Target, a VOC domain-containing protein from unclassified Planctomycetota (possibly a single domain of it): MARFHHVGVPSKVRRDGETYLEGGKVHITDPGRHPYGFEYLRFERGSPLPKELQTMPHVAFMVESVEAALEGEKVVLPPLDATPELRVAFIMKDGVLIEVMQRR

Starting antibody Fv: VH: QVQLQQSGPELVRPGVSVKISCKGSGYTFTDYYMHWVKQSHAKSLEWIGVFEPENGKTNYNQKFKGRATMTVDKSSSTAYMELARLTSEDSAIYYCARDPGPSRLGHRMYYWGQGTSVTVSS VL: DIVLTQSPASLAVSLGQRATISCRASESLSYIFSSFMNWFQQKPGQPPKLLISAASSLESGVPARFIGSGSGTDFSLNIHPVEEDDTAMYFCQQTVSRPFTFGGGTKLEIK

This is the structural model for those sequences.
Amino acid sequence: MARFHHVGVPSKVRRDGETYLEGGKVHITDPGRHPYGFEYLRFERGSPLPKELQTMPHVAFMVESVEAALEGEKVVLPPLDATPELRVAFIMKDGVLIEVMQRR
Amino acid sequence: QVQLQQSGPELVRPGVSVKISCKGSGYTFTDYYMHWVKQSHAKSLEWIGVFEPENGKTNYNQKFKGRATMTVDKSSSTAYMELARLTSEDSAIYYCARDPGPSRLGHRMYYWGQGTSVTVSS
Amino acid sequence: DIVLTQSPASLAVSLGQRATISCRASESLSYIFSSFMNWFQQKPGQPPKLLISAASSLESGVPARFIGSGSGTDFSLNIHPVEEDDTAMYFCQQTVSRPFTFGGGTKLEIK
Repeated sequence: MARFHHVGVPSKVRRDGETYLEGGKVHITDPGRHPYGFEYLRFERGSPLPKELQTMPHVAFMVESVEAALEGEKVVLPPLDATPELRVAFIMKDGVLIEVMQRR
Repeated sequence: QVQLQQSGPELVRPGVSVKISCKGSGYTFTDYYMHWVKQSHAKSLEWIGVFEPENGKTNYNQKFKGRATMTVDKSSSTAYMELARLTSEDSAIYYCARDPGPSRLGHRMYYWGQGTSVTVSS
Repeated sequence: DIVLTQSPASLAVSLGQRATISCRASESLSYIFSSFMNWFQQKPGQPPKLLISAASSLESGVPARFIGSGSGTDFSLNIHPVEEDDTAMYFCQQTVSRPFTFGGGTKLEIK
């Protein structure tokens, strides 16, 4: 059963409380500190992440298994460990960019 | 508005147990991890463990496994840490600290309780 | 367990100058997107206060004169210019591997 986690919102606006994720060349905000669960993403030029992640909003869900959630789906970003304890992937379903997230 | 209010100081004899409480308010208690941290007289900080409220799982630092027990009462939004078989080396300040849980930002202990002083004396 | 070695254990810095605190990890803290090193400030009678997360990211409400940097195994906290209010203990913390561990602390005094 998938459980809603956050909404990713690409933005060019610099905001207080940004964390720089060097490997993705992106500044992100903490969705836990936003009343609507928004994670703002401000990408630098040359980010290695797929163009969809840089330009489209996404909805993110906690799932039991990232690999199982990807079965039969269009994969935008294959599974990776974003942190030692968090595995993520991105899919496109019905024109919606979806992040699936699994605690390890 | 987020607050973690811990129980008061404990003065106890060696060999007994102490149970420290940490009441969370101003947020949805079960949405956040709760960590426990010991700070000894030498100022060193030691992580005791974490309670993951979504799944009820605990994870203990091996140094405290078998002596520390973390529990929660969801209805009162209160976390507990019980430490057994106390010695003078357990005299310390014990903190609870809140963590938003799984996030690409990593674990971040931004909100802390005020600390509970435990003194073990003969 | 990942061991964090802080240095120096103590330093005294003139008002307005630069303070540099080093933290070395026994294993790399770098991951695909970031390095998971946090920095805390602690004043007497208070709990630790999170200053910097993810090696270099300033927490809300923390002055910009606190600058975290580093990757891999070598990290630093720079404070410039140092102000009177900065007298405190400073701790690094890793959150890559459980048990999460802290450095031994650095006492900063303003002279």

Binder residues carry the prefix H: for the heavy chain or L: for the light chain, and target residues have no prefix. Numbering is sequential along each chain rather than following an antibody scheme. All structures were computed, and every verdict on binding is a prediction drawn from the modeled interface, not a measurement.

The site spanned several strands of the target and the loops and short helices beside them. In the starting model, CDR-H3 brought H:Arg104 to the acidic pair Glu39 and Glu99, laid H:Leu105 against Thr19, Ile28 and Asp30, and paired H:Arg108 with Asp30. The glutamates H:Glu52 and H:Glu54 of CDR-H2 formed salt bridges with Arg103 and Arg3, respectively. In CDR-L1, L:Phe33 sat among Leu21, Gly23, Gly24, Leu49, Leu80 and Ala82, while L:Tyr31 and L:Phe36 covered Thr83 and Pro84. CDR-L2 met Thr19 and Tyr20, and L:Arg98 of CDR-L3 paired with Glu85. This design was the first running best.

Round 1 tried L:S60F in CDR-L2, which was predicted to be tolerated, with essentially no change in binding. The serine had only grazed Arg33, whereas the phenylalanine rested against Asp16. An aromatic ring has little to offer a charged loop residue, which may be why the new contact brought no benefit. The mutation was not kept.

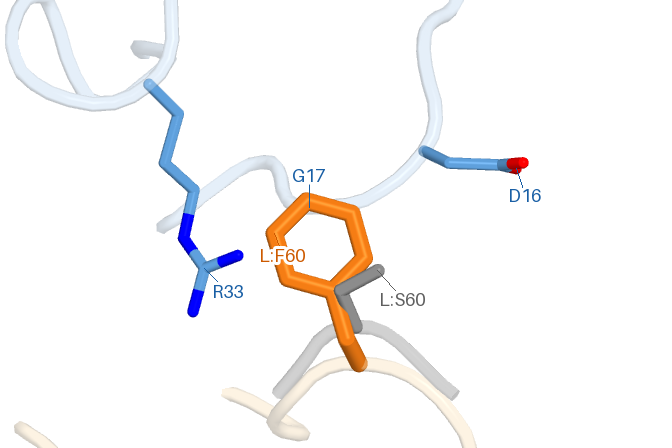
L:S60F near Asp16, Gly17 and Arg33, with the old side chain in gray, the new one in orange and target residues in blue. Only one of the repeated predictions is pictured each time, with dashes for its possible hydrogen bonds; a bond that most other predictions lack is treated as absent in the text.

Round 2 combined H:R104S/L:I32M/L:V96Y and came out far behind in the prediction. The complex could not be modeled reliably, so only the old contacts offered clues. H:Arg104 had formed salt bridges with Glu39 and Glu99, hydrogen-bonded to His6 and lain along Leu21 and Ile28. L:Ile32 had touched Leu80, and L:Val96 had touched Pro84. Serine has neither the reach nor the charge of arginine, making that mutation a likely suspect, though it was not tested alone.

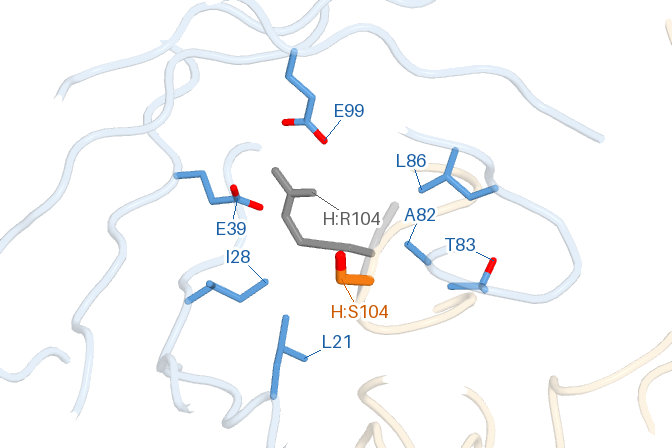
H:R104S with Leu21, Ile28, Glu39 and Glu99 among the surrounding target residues.

In round 3, L:S57N left predicted affinity about level. The CDR-L2 asparagine stayed against Thr19 but lacked the serine's hydrogen bond to the Tyr20 backbone. In CDR-H3, H:Pro102 gained contact with Glu85, H:Leu105 lost Ile28 and Asp30, and H:Arg108 lost its salt bridge to Asp30. These contacts were apparently either dispensable or compensated for, and the serine was retained.

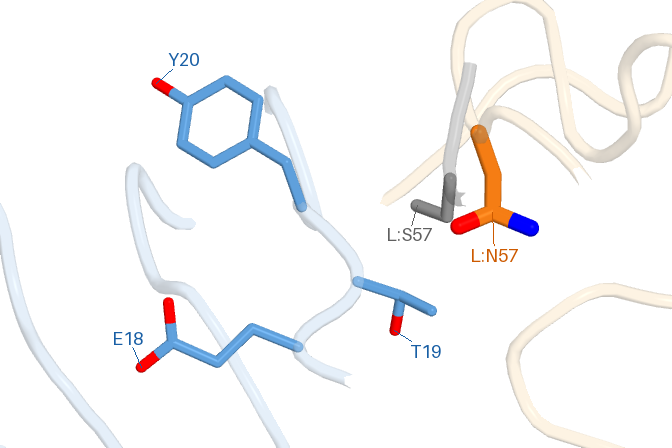
L:S57N beside Glu18, Thr19 and Tyr20.

Round 4 introduced L:F36L/L:V96Y/L:R98L, a set predicted to be severely damaging. No dependable binding geometry emerged. All three original residues had faced one short stretch of the target: L:Phe36 lay on Thr83 and Pro84, L:Val96 on Pro84, and L:Arg98 paired with Glu85. Removing a ring, enlarging its neighbor and deleting a positive charge probably spoiled the fit there, but the share of each mutation was unknown.

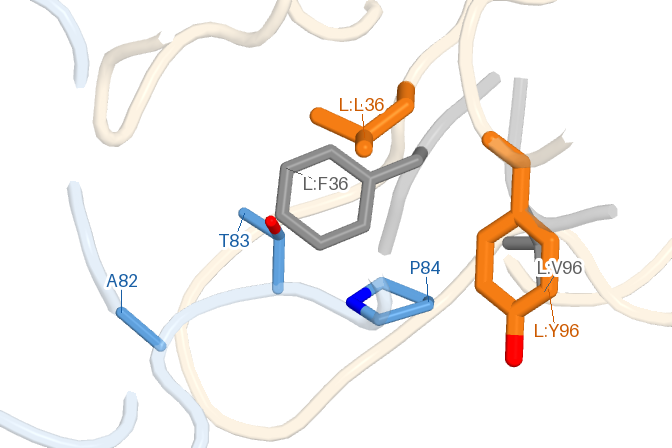
L:F36L and L:V96Y around Ala82, Thr83 and Pro84.

The mutation in round 5, L:S30Y, was predicted to improve binding. The serine in CDR-L1 had made no consistent contact, but tyrosine reached the short helix, lying against Glu22 and hydrogen-bonding to the Gly23 backbone. A long ring with a polar tip plausibly suited a spot where glycine leaves the main chain exposed. Elsewhere, H:Tyr33 traded its hydrogen bond to Arg103 for simple contact, H:Glu52 lost its salt bridge, and L:Ile32 left Leu80. This design became the running best.

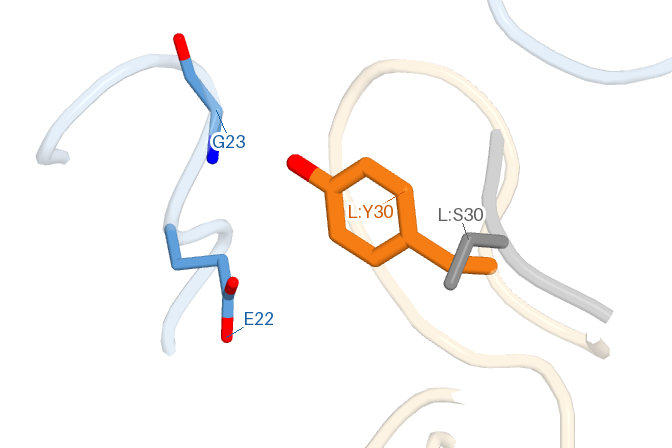
L:S30Y next to Glu22 and Gly23.

In round 6, predicted affinity was higher with H:P102M. The CDR-H3 proline had been touching Glu85 and Arg103. Methionine kept both, extended to Met62 and Leu86, and made a backbone hydrogen bond to His5. Its flexible, nonpolar side chain may have fitted those hydrophobic neighbors in this setting. The gain could also have been indirect, since H:Glu52 recovered its salt bridge to Arg103 and H:Tyr32 bonded to the Gly32 backbone, although H:Lys57 came close to the similarly charged Arg103. The mutation was carried forward.

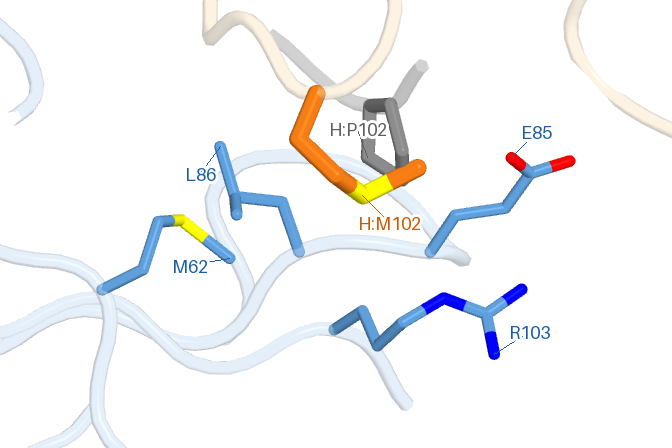
H:P102M among Met62, Glu85, Leu86 and Arg103.

Round 7 tested H:P100Q/H:R104S/L:S57Y, which was predicted to diminish binding sharply. The model gave no trustworthy placement of the antibody. H:Pro100 had only brushed Asp30, and L:Ser57 had contacted Thr19 and the Tyr20 backbone. As in round 2, the set removed the arginine facing Glu39 and Glu99, which strengthened the suspicion about that position. A changed loop shape at H:100 or crowding at L:57 could also have contributed.

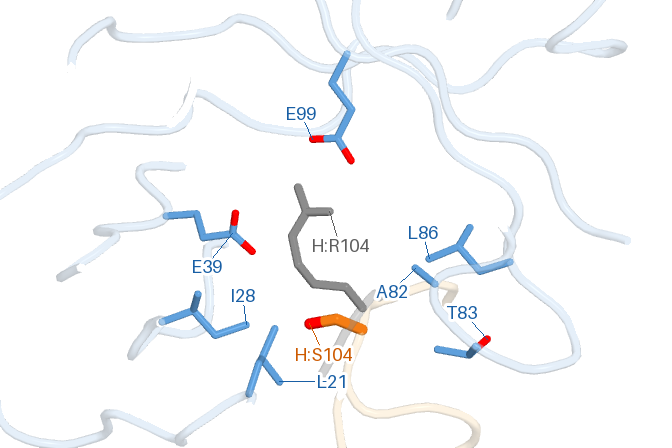
H:R104S shown with Leu21, Ile28, Glu39, Leu86 and Glu99.

H:E54D, in round 8, came out even in the prediction. The CDR-H2 glutamate had paired with Arg3, and the shorter aspartate paired with Arg103 instead. H:Tyr33 regained its hydrogen bond to Arg103, H:Met102 lost Met62, and L:Arg98 replaced H:Lys57 as the positive charge close to Arg103. With two target arginines nearby, either acid seemed able to find a partner. The running best kept its glutamate.

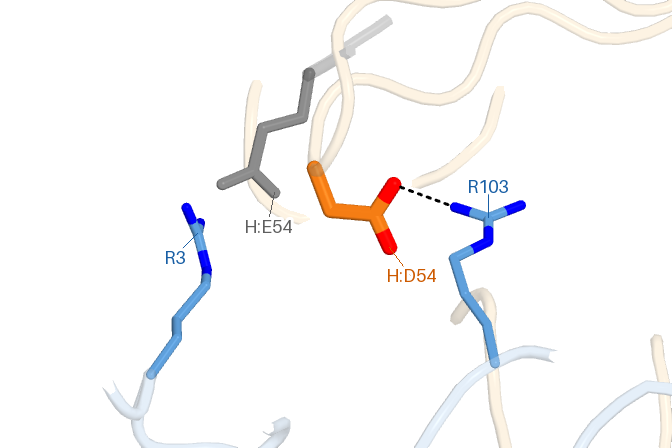
H:E54D with Arg3 and Arg103.

Round 9 made H:L105Y and was predicted to impair binding. The CDR-H3 leucine had nestled against Thr19, Leu21, Ile28 and Asp30. Tyrosine lost Leu21, but added Thr29 and Pro31 and hydrogen-bonded to Glu39 and the Thr29 backbone. The contacts alone did not explain the decline. One possibility was that a compact aliphatic side chain fitted the Leu21 and Ile28 surface better, and that the new bonds did not repay the cost of burying a hydroxyl. Leucine stayed.

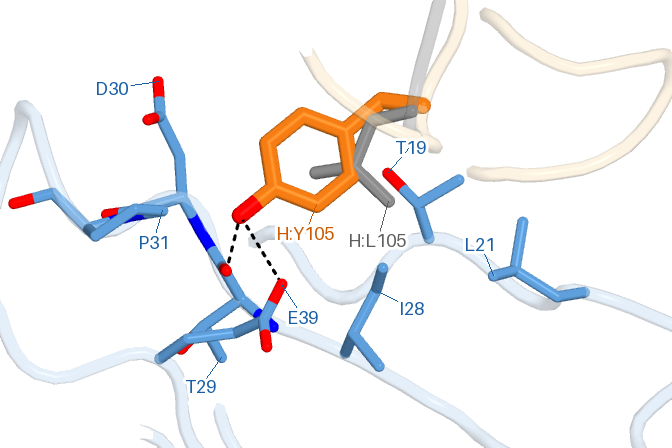
H:L105Y among Thr19, Leu21, Ile28, Thr29, Asp30, Pro31 and Glu39.

Round 10 brought the framework mutation L:S53N, which was predicted to be advantageous. Serine had scarcely reached Thr19, whereas the longer asparagine formed a hydrogen bond with it. No other contact changed, so the simplest reading was that the amide bridged a small gap to a polar partner. It joined the running best.

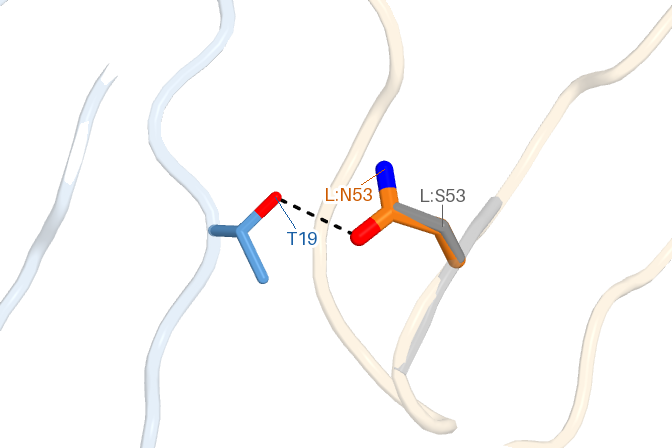
L:S53N beside Thr19.

With L:L58R in round 11, predicted affinity was practically unchanged. Leucine and arginine alike only skimmed Gly17 and Glu18 from this CDR-L2 position. No salt bridge to Glu18 formed, suggesting that an opposite charge in the general vicinity was not enough. The mutation was set aside.

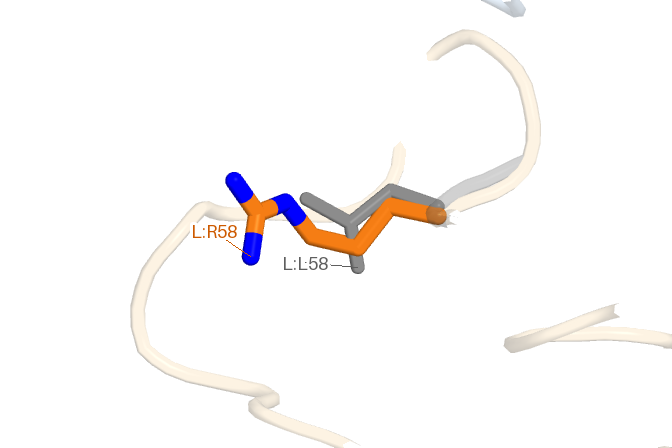
L:L58R, with no target residue close enough to be drawn.

Round 12 tried L:Y30A, and predicted affinity was lower. The tyrosine had been lying against Glu22, while alanine made no lasting contact. L:Ile32 returned to Leu80, but evidently did not make up the difference. Together with round 5, this suggested that small side chains at L:30 could not reach the helix. The tyrosine was retained.

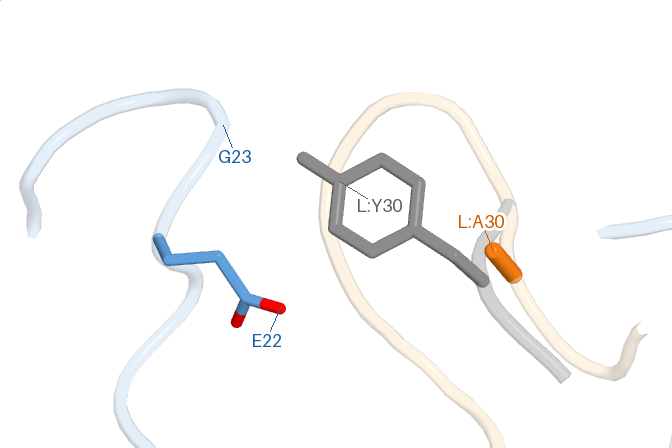
L:Y30A near Glu22 and Gly23.

The set in round 13, H:R104L/L:A54Y/L:S57L, was predicted to impair binding heavily. H:Leu104 touched Ile28 but could not replace the salt bridges to Glu39 and Glu99. L:Tyr54 pressed against Thr19 and Leu21, where alanine had hardly made contact, and L:Leu57 kept Thr19 without the bond to Tyr20. H:Leu105 also lost Leu21, and L:Tyr30 lost Glu22. Leaving the acidic pair without a positive partner was a plausible cause, but so was crowding around Leu21, and the round could not separate them.

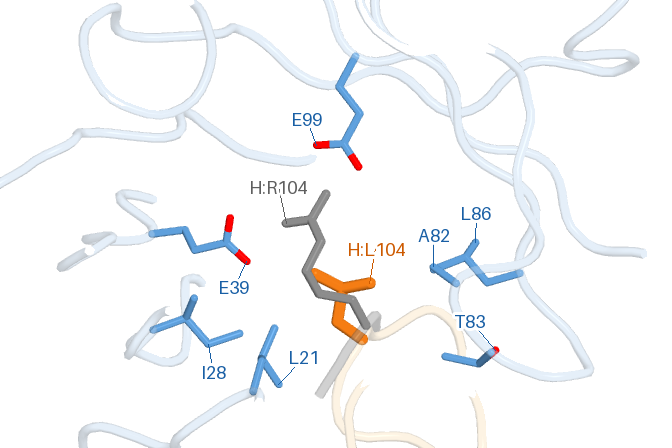
H:R104L with Leu21, Ile28, Glu39 and Glu99 nearby.

Round 14 applied H:S103G/H:G106V/L:I32M, which was predicted to boost binding. In CDR-H3, H:Ser103 had lightly touched Thr83 and Leu86, and the glycine replacing it made a backbone hydrogen bond to Arg103. H:Val106 just reached Glu85 and Arg103, where glycine had made no regular contact. In CDR-L1, L:Met32 settled on Ala82, whereas isoleucine had only grazed Gly23 and Asp81. L:Phe36 gained Pro84, while H:Glu52 lost its salt bridge and H:Met102 lost Met62. Relocating the flexible glycine may have let CDR-H3 sit better, but no mutation could be credited individually. All three entered the running best.

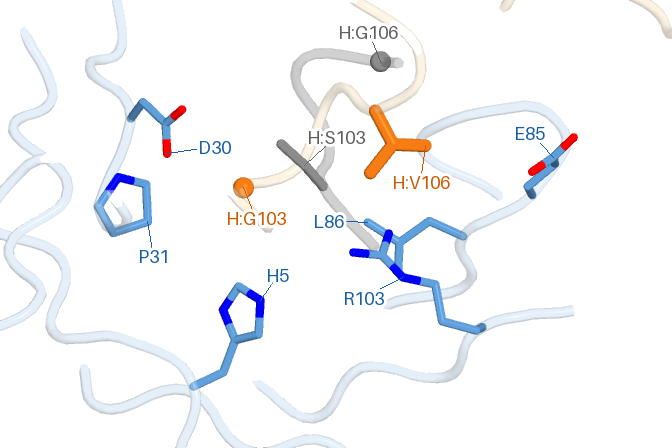
H:S103G and H:G106V near His5, Asp30, Glu85, Leu86 and Arg103.

Round 15 was the reversion H:M102P, and it was predicted to be tolerated with no clear gain or loss. By then the methionine's only firm contact was its backbone hydrogen bond to His5, which proline also made while touching Arg103. Methionine's advantage in round 6 therefore seemed to depend on the surrounding residues. H:Glu52 and H:Glu54 gained salt bridges to Arg103 and Arg3, while H:Arg104 shifted toward His5 and lost Ile28, Glu39 and Glu99. The arginine's salt bridges thus appeared replaceable, at least with other gains to offset them. Methionine remained.

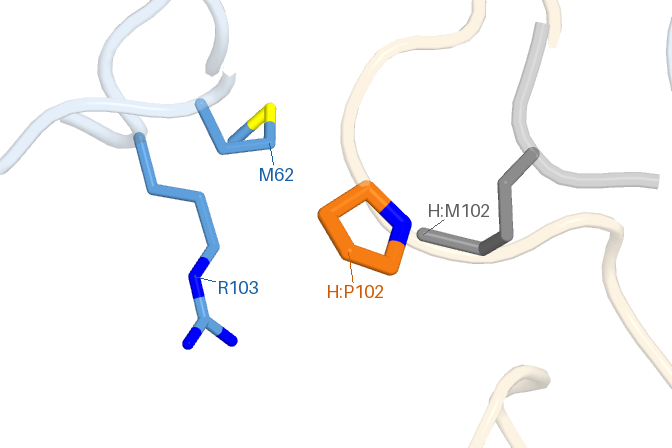
H:M102P near Met62 and Arg103, with the old binder laid onto the new pose.

In round 16, H:Y110F/L:Y31G/L:F33L came out well behind in the prediction, by a large margin. Either ring at H:110 made only marginal contact with Arg33. Glycine at L:31 gave up the tyrosine's contacts with Asp81, Thr83 and Pro84. L:Leu33 preserved the backbone bonds to Glu22 and Gly23 and touched Leu21, Gly23 and Ala82, but did not reach Gly24, Leu49 or Leu80. L:Met32 also left Ala82, and H:Arg104 and H:Leu105 picked up Thr83. The loss of aromatic surface in CDR-L1 was the likeliest explanation, although neither ring was removed alone. The set was dropped.

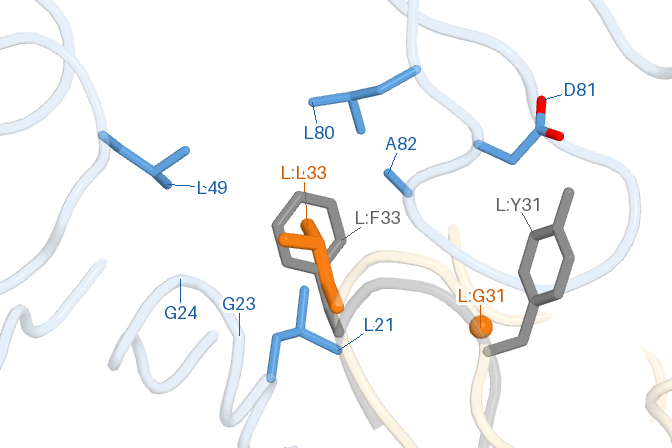
L:F33L and L:Y31G among Leu21, Gly23, Gly24, Leu49, Leu80, Asp81 and Ala82.

The overall best was the design from round 14, carrying H:P102M/H:S103G/H:G106V/L:S30Y/L:I32M/L:S53N. Its predicted affinity was far higher than that of the start, and its interface was modeled with confidence.

Final sequence: VH: QVQLQQSGPELVRPGVSVKISCKGSGYTFTDYYMHWVKQSHAKSLEWIGVFEPENGKTNYNQKFKGRATMTVDKSSSTAYMELARLTSEDSAIYYCARDPGMGRLVHRMYYWGQGTSVTVSS VL: DIVLTQSPASLAVSLGQRATISCRASESLYYMFSSFMNWFQQKPGQPPKLLINAASSLESGVPARFIGSGSGTDFSLNIHPVEEDDTAMYFCQQTVSRPFTFGGGTKLEIK

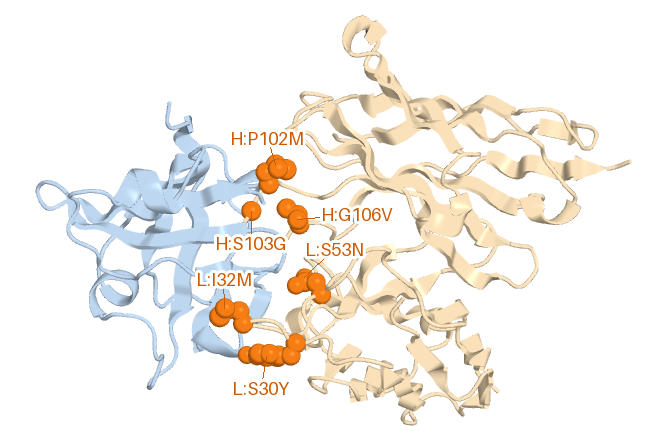
The whole final complex, with the target in pale blue, the binder in pale orange and side chains that differ from the start as orange spheres.

Against this target, the predictions favored an interface carried by CDR-H3 and CDR-L1. In CDR-H3, they favored a long, positive side chain at H:104 near Glu39 and Glu99, and leucine over tyrosine at H:105 beside Thr19 and Leu21. Glycine at H:103 and valine at H:106 were favored as a set with methionine at L:32, and in that setting H:102 accepted methionine or proline. In the light chain, the clearest preferences were tyrosine at L:30 for Glu22 and Gly23, and asparagine at L:53 for a hydrogen bond to Thr19. The best model also kept aromatic rings at L:31, L:33 and L:36 along the stretch from Leu80 to Pro84, arginines at H:108 and L:98 for Asp30 and Glu85, and an acid at H:54 for Arg103.

The predictions argued against a small residue at L:30 and against sets that replaced H:Arg104, shrank the CDR-L1 rings or introduced tyrosine at L:96, although the evidence for these last three came only from combined mutations. The single substitutions tried at L:57, L:58 and L:60 offered no predicted gain.